# Designing a minibinder for a Rhodobacterales LuxR-type protein

The target is an HTH luxR-type domain-containing protein from Rhodobacterales.

Target sequence: MLKADIDQLGVIANLLALYTAPPTPERPEGKVPLLYDFLTSRERDVLTALAKGMHNSEIAHELGITEVTVRMHTTGARKKMGATTRAQAIALALKRGLITV

Starting binder sequence: SKREIRREIRRILRRGARQASPRAARVIDNALDGADDDDDSVEEGVLELFLVLSPGNPRARKIARKIKRLLRALD

Structure prediction before any mutation:
């Protein structure tokens, strides 16, 4: 069992998502857009936590960062994906298999 | 008023998410609570997220149709 989680294996999980995306193949188109190469591991970690229904305070605690930093990562990911809202950014990430929950 | 229509859309989204799953309820509630600002596109983005969280759910499609009608009324 992996005792490491997002803190230690976040990079590996992101790489596995790129190679094995998606776990539900009928939804993603199987494309490899360069835009997703610009998401940092922290941005993916934050989007994944949001997609699990975690509050910003819970995410901050889990990742060892501040709530301000959680919002900063959320905004950065949103802008890189061309999303107009946070909810849309999460939806796009799920649709394209960049994150899984 | 437009504010009342947006409030009704949000109410429908919260209820629909609770009917879909506990995770969908948490995610949708989080998205709506974090949007205290007067962002004009919040409801559309949350609807997209709701549909992604509820794939193949015929009740989710009914909810989406109702919300789209309300969104047109904001025009």
């Amino acid at each position: 069992m992996l005792k490491a989680d997002i803190d230690q294996l976040g990079v590996i999980a992101n790489l596995l998502a790129l190679y094995t995306a998606p776990p539900t193949p009928e939804r993603p188109e199987g494309k490899v857009p360069l835009l997703y190469d610009f998401l940092t591991s922290r941005e993916r970690d934050v989007l994944t936590a949001l997609a699990k229904g975690m509050h910003n305070s819970e995410i901050a605690h889990e990742l060892g960062i501040t709530e301000v930093t959680v919002r900063m990562h959320t905004t950065g990911a949103r802008k890189k994906m061309g999303a107009t809202t946070r909810a849309q950014a999460i939806a796009l990430a799920l649709k394209r298999g960049l994150i899984t929950v | 008023s437009k504010r009342e229509i947006r409030r009704e859309i949000r109410r429908i989204l919260r209820r629909g998410a609770r009917q879909a799953s506990p995770r969908a309820a948490r995610v949708i509630d989080n998205a709506l609570d974090g949007a205290d600002d007067d962002d004009d596109s919040v409801e559309e983005g949350v609807l997209e997220l709701f549909l992604v969280l509820s794939p193949g759910n015929p009740r989710a499609r009914k909810i989406a149709r109702k919300i789209k009608r309300l969104l047109r009324a904001l025009d």

All structures and effects on binding described here are computed, and none has been tested experimentally.

## 1. R26→D/N30→M/G45→W

Computationally, the binder carrying R26→D/N30→M/G45→W binds far less favorably than the starting design, and it has no reliable placement on the target. In the original binder, N30 on helix 2 hydrogen-bonds to the target's H55 and the backbone of G53 and M54. Methionine cannot replace those bonds. The variant also reverses a charge near the target's K52 and puts a large ring on helix 3, so any of the changes could contribute.

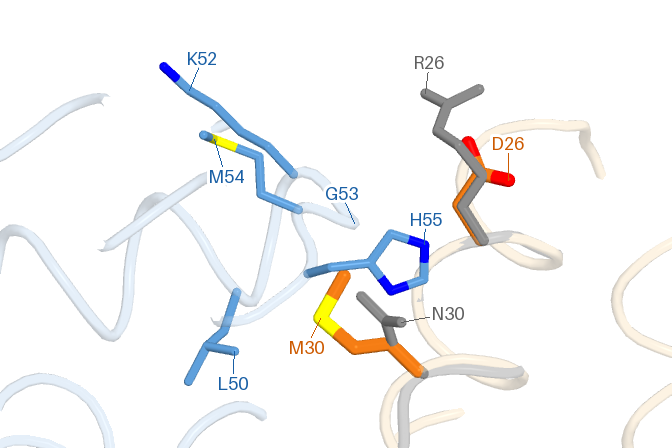
N30→M and R26→D, overlaid on the earlier pose near target K52, G53, M54 and H55, with old side chains in gray, new ones in orange and target residues in blue. The close-ups each come from a single predicted structure, whose polar contacts are dashed; the text follows the consensus of the predictions, so the two can differ.

## 2. V27→E/L49→V

With V27→E/L49→V in place, the binder is predicted to fall far behind the starting design, with no dependable pose. The binder's V27 normally rests against target A51 and K52, while its L49 sits against target A87, I90 and A91. Glutamate may bring a charge into a snug contact, and valine may be too short to stand in for leucine.

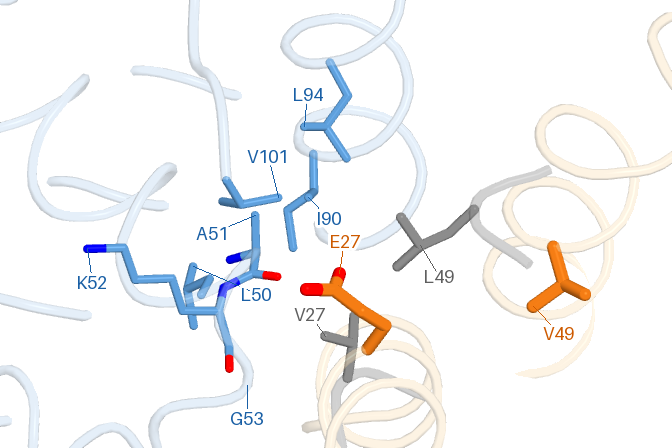
V27→E and L49→V, overlaid on the earlier pose near target A51, K52, I90 and L94.

## 3. R23→Q/V42→L

It seems from the model that R23→Q/V42→L is unfavorable to binding. The binder's R23, on helix 2, lies against target V101, whereas the shorter glutamine only brushes V101, A51 and K52. Binder position 42 grazes target T85 with either side chain, so losing arginine's reach is the likelier explanation.

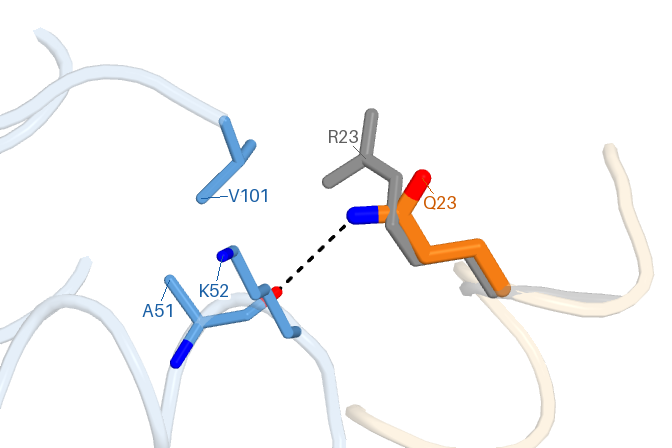
R23→Q beside target A51, K52 and V101.

## 4. V27→I/G45→V

Were the binder to take on V27→I/G45→V, the expected result would be a large loss of binding, with no clear docking position. Isoleucine adds just one carbon where valine meets target A51 and K52. The binder's G45 lies close to target T85, A87 and Q88, and a branched side chain there may crowd the interface while also suiting the helix imperfectly.

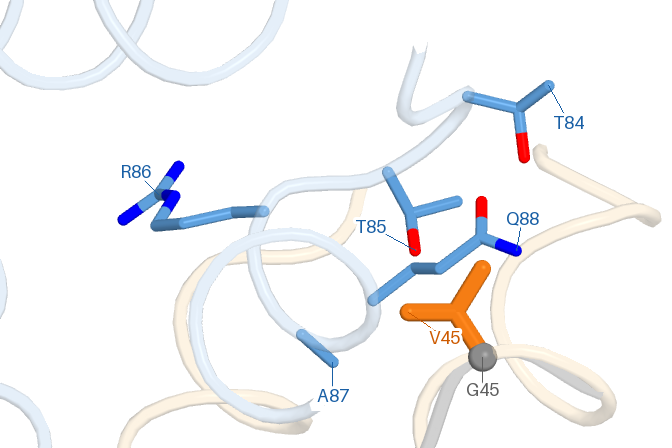
G45→V, overlaid on the earlier pose near target T85, A87 and Q88.

## 5. A31→W/E48→D/L49→A

The binder bearing A31→W/E48→D/L49→A does far worse than the starting design in the prediction, and its position on the target is uncertain. Tryptophan may not fit where the binder's A31 skims target A87. On helix 3, aspartate shortens the side chain that hydrogen-bonds to target Q88, and alanine removes most of the one that covers target A87, I90 and A91.

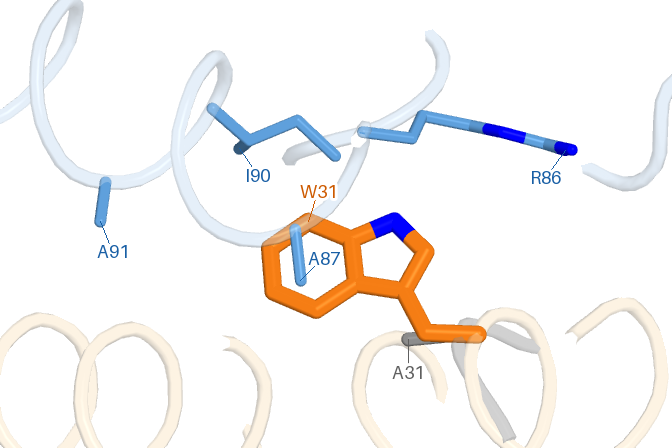
A31→W, overlaid on the earlier pose near target R86, A87, I90 and A91.

## 6. R26→E/V42→A/L53→F

Computationally, the binder carrying R26→E/V42→A/L53→F compares very poorly with the starting design. Binder positions 26 and 42 keep their faint contacts, while F53 presses against target L94 and V101, where leucine only grazed L94. The binder's N30 and V46 gain packing on target G53 and A87, respectively, but its V27 loses target A51. The ring may shift how the helices sit, though the contacts do not clearly explain so large a drop.

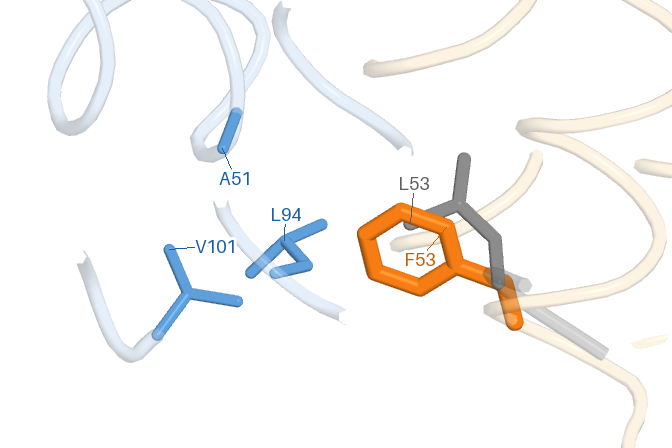
L53→F beside target A51, L94 and V101.

## 7. D29→S/G34→E

With D29→S/G34→E in place, the binder is predicted to outperform the starting design. Its G34, on helix 2, hardly reached target R86, but glutamate lies along that arginine and forms a salt bridge with it. The binder's E48 also gains a salt bridge to target K95. Binder position 29 has no lasting target contact before or after, so charge pairing is a plausible source of the gain, though neither change is tried alone. Both carry forward into the best design so far.

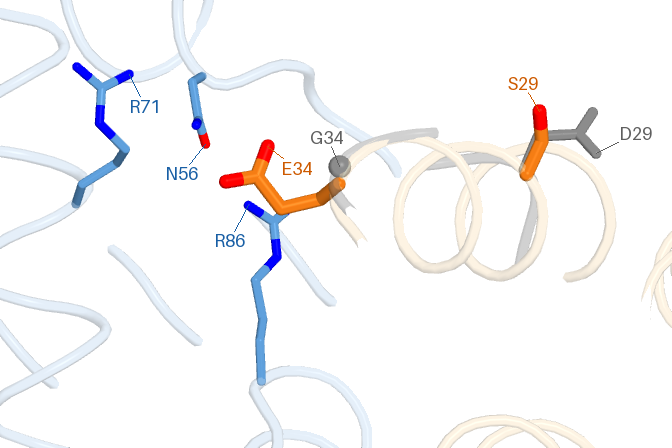
G34→E and D29→S, shown with target N56, R71 and R86.

## 8. V27→L/E48→Q/L53→F

It seems that V27→L/E48→Q/L53→F, placed in the best design so far, is highly unfavorable to predicted binding, and no trustworthy pose emerges. Leucine enlarges the side chain facing target A51. Glutamine removes the charge that pairs the binder's E48 with target K95, and phenylalanine again adds bulk near target L94. Both crowding and the missing charge could matter.

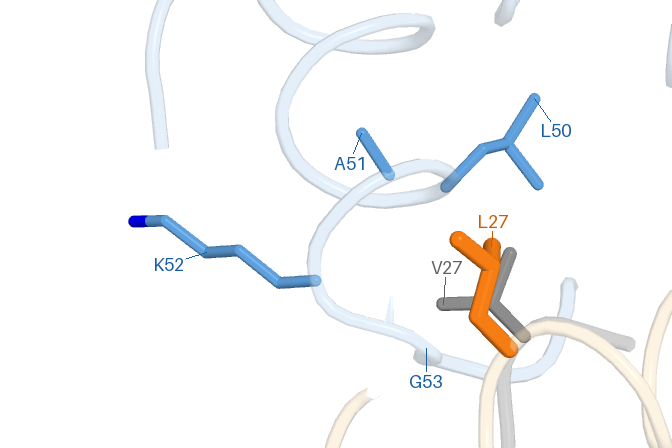
V27→L beside target L50, A51, K52 and G53.

## 9. R23→E/D39→F/E48→I

Were the binder to take on R23→E/D39→F/E48→I, the model would expect a steep loss of binding, with no settled placement. Glutamate replaces the long arginine lying against target V101, and phenylalanine replaces a loop aspartate near target T84 and T85. Isoleucine might preserve the packing of the binder's E48 on target A91, but it cannot form the salt bridge to K95.

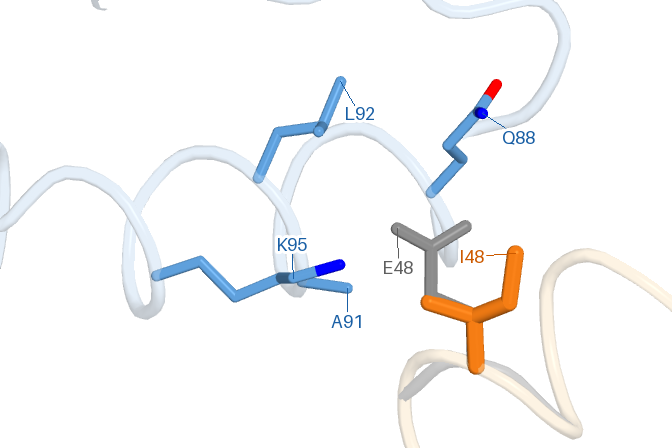
E48→I, overlaid on the earlier pose near target Q88, A91, L92 and K95.

## 10. E34→T/S41→G/G45→N

The binder bearing E34→T/S41→G/G45→N falls far short of the best design so far in the calculation. Its T34 still touches target R86 but makes no salt bridge, and its G41 loses serine's hydrogen bond to target T84. The binder's N45 hydrogen-bonds to target T85 and packs against T85 and Q88, while its E48 comes away from target A91. The new contacts apparently do not make up for the lost ones.

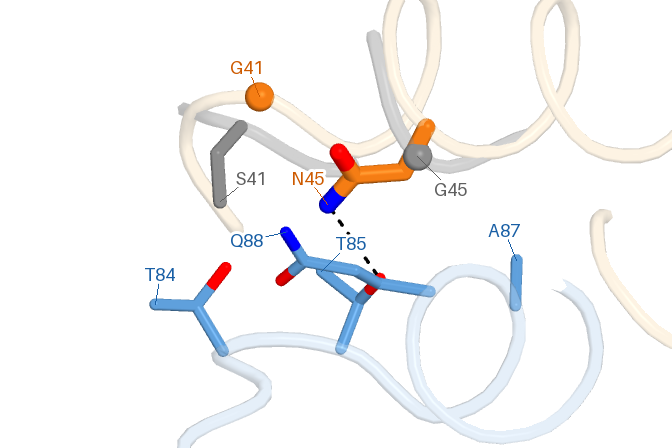
G45→N and S41→G beside target T84, T85, A87 and Q88.

## 11. V27→F/D39→S/L49→Y

Computationally, the binder carrying V27→F/D39→S/L49→Y binds much less favorably than the best design so far and cannot be placed with confidence. Aromatic rings replace the valine facing target A51 and the leucine facing target A87, I90 and A91, and may be too bulky for these close contacts. The serine replaces a loop residue that only skims target T84 and T85.

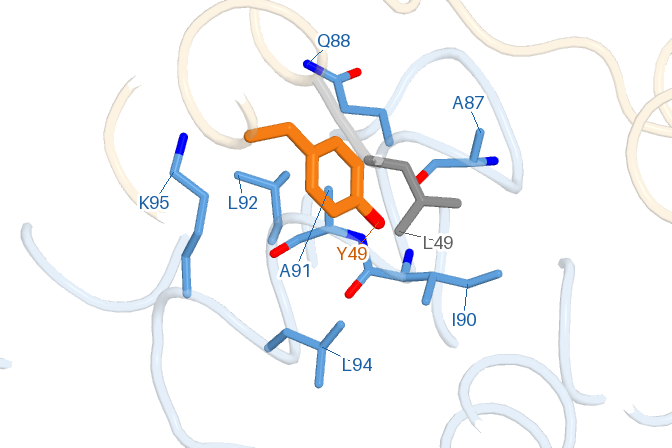
L49→Y, overlaid on the earlier pose near target A87, I90, A91 and L94.

## 12. K2→R/A20→V/V52→A

With K2→R/A20→V/V52→A in place, the binder is expected to outperform the best design so far. On helix 3, its V52 rested on target L94 and K95, whereas A52 sits against A91 and L94. The binder's E48 now packs on target Q88, giving up A91 and the K95 salt bridge, so that bridge appears dispensable.

Alanine favors helices and may let the surfaces fit more closely. The changes at binder positions 2 and 20, on helix 1, make no steady target contact but could help indirectly. All three carry forward.

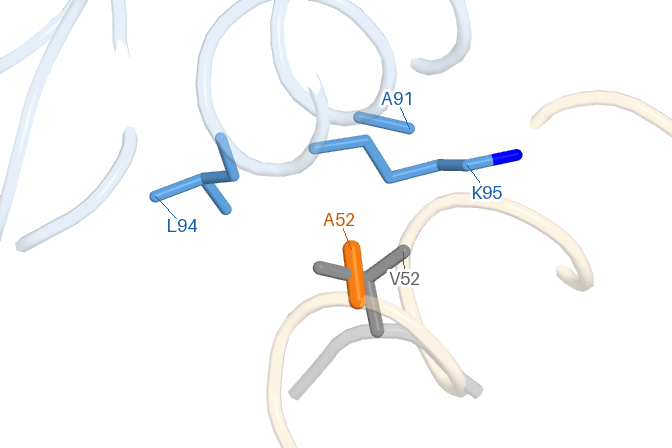
V52→A beside target A91, L94 and K95.

## 13. V27→T/I63→T

It seems that V27→T/I63→T is roughly inconsequential for predicted binding. Threonine is close to valine in shape, and the binder's T27 keeps the contact with target A51 while hydrogen-bonding to the backbone of A51 and G53. Those bonds may merely repay the cost of taking its hydroxyl out of water. Binder position 63, on helix 4, makes no steady target contact. Neither change is kept.

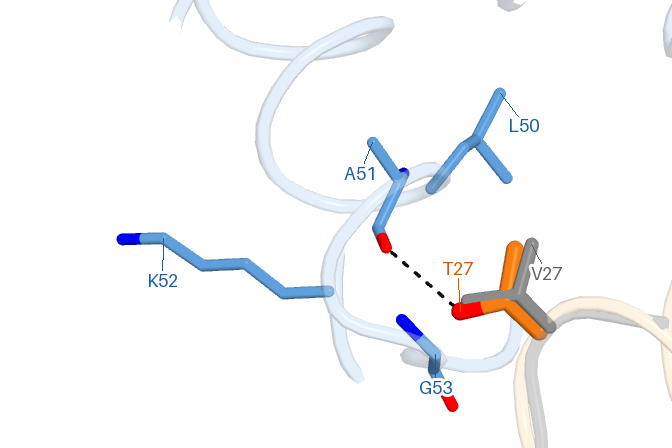
V27→T beside target L50, A51, K52 and G53.

## 14. I5→V/V27→T/V46→T

Were the binder to take on I5→V/V27→T/V46→T, the modeled result would be little change in binding. Its T27 again packs on target A51 and bonds to the backbone of A51 and G53. Binder position 46 only grazes target A87 as either valine or threonine, and position 5 has no lasting target contact. The best design so far stays unchanged.

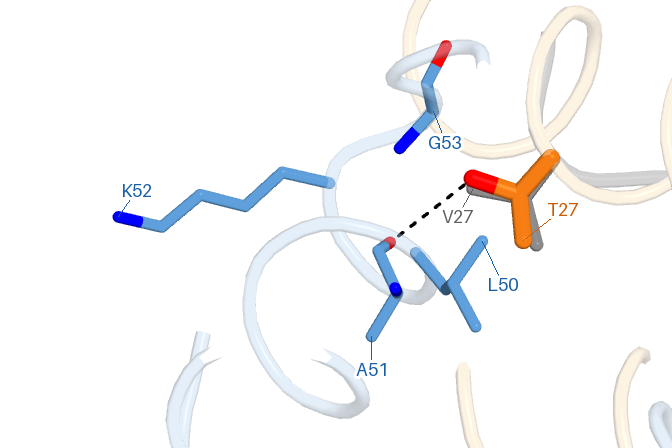
V27→T with target A51 and G53 and their neighbors L50 and K52.

## 15. I5→V/V27→T/D40→P

The binder bearing I5→V/V27→T/D40→P performs much like the best design so far in the model. Its T27 makes the same contacts with target A51 and G53, and neither position 5 nor loop position 40 engages the target. Similar results with different companion changes suggest that threonine is tolerated at 27 without adding much. These changes are also left behind.

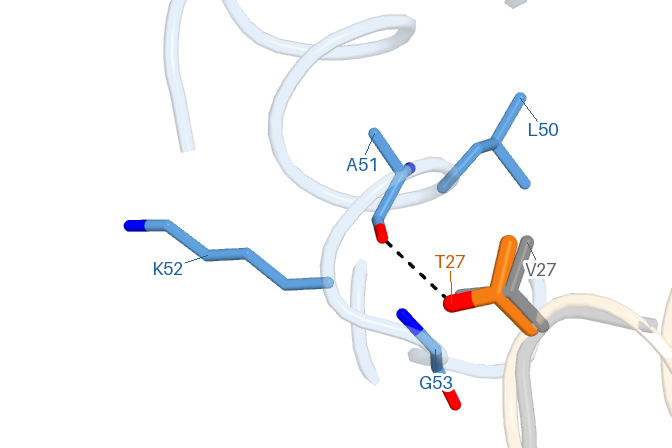
V27→T near the target stretch from L50 to G53.

## 16. R26→L/E34→R/V46→P

Computationally, the binder carrying R26→L/E34→R/V46→P binds far less favorably than the best design so far, with no convincing pose. The binder's R26 hydrogen-bonds to the backbone of target K52, which a leucine side chain cannot do. Arginine at 34 faces target R86 with a like charge, and proline may distort helix 3 near target A87. Any of these could account for the loss.

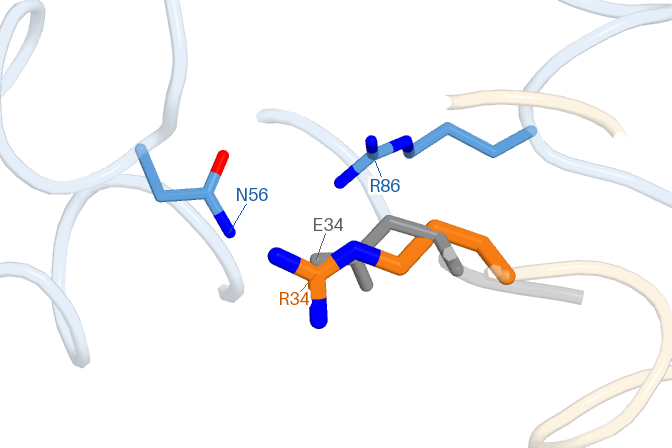
E34→R beside target N56 and R86.

## 17. D39→H/L49→W

With D39→H/L49→W in place, the binder is predicted to fall far below the best design so far, and it finds no reliable position. The binder's D39 only brushes target T85, so the stronger suspect is tryptophan, which may overfill the space leucine occupies against target A87, I90 and A91.

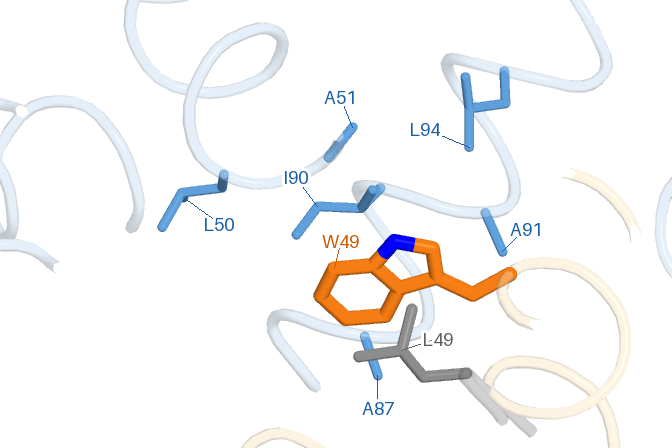
L49→W, overlaid on the earlier pose near target A87, I90, A91 and L94.

## The final design and what the target favors

The best design overall is variant 12, which carries K2→R/A20→V/D29→S/G34→E/V52→A. It is predicted to bind far better than the starting design, and its interface is modeled with confidence.

Final sequence: SRREIRREIRRILRRGARQVSPRAARVISNALDEADDDDDSVEEGVLELFLALSPGNPRARKIARKIKRLLRALD

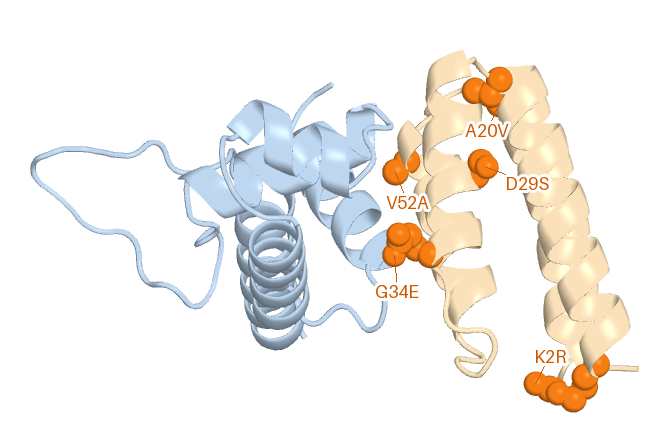
The final complex, with the target in pale blue, the binder in pale orange and side chains that differ from the start as orange spheres.

On the binder's helix 2, the predictions favor a long arginine at 23 against target K52 and V101, and hydrogen-bond donors, R26 and N30, for the target backbone at K52 and G53. Position 27 suits a compact valine or threonine against target A51. Glutamate is favored at 34, beside target R86, though the final model shows packing there without the earlier salt bridge.

On helix 3, they favor glutamate at 48 to hydrogen-bond to target Q88, and leucine at 49 to cover target A87, I90 and A91. A small alanine at 52 fits against target A91 and L94, with leucine at 53 also resting on L94.

The predictions argue against larger or charged side chains at binder position 27, replacing G45, shrinking or enlarging L49, an aromatic ring at 53, and a positive charge facing target R86. These changes all came in combination with others, so each warning is an inference. Overall, the models favor modestly sized nonpolar side chains against the target's alanine-rich patches, with polar partners around them.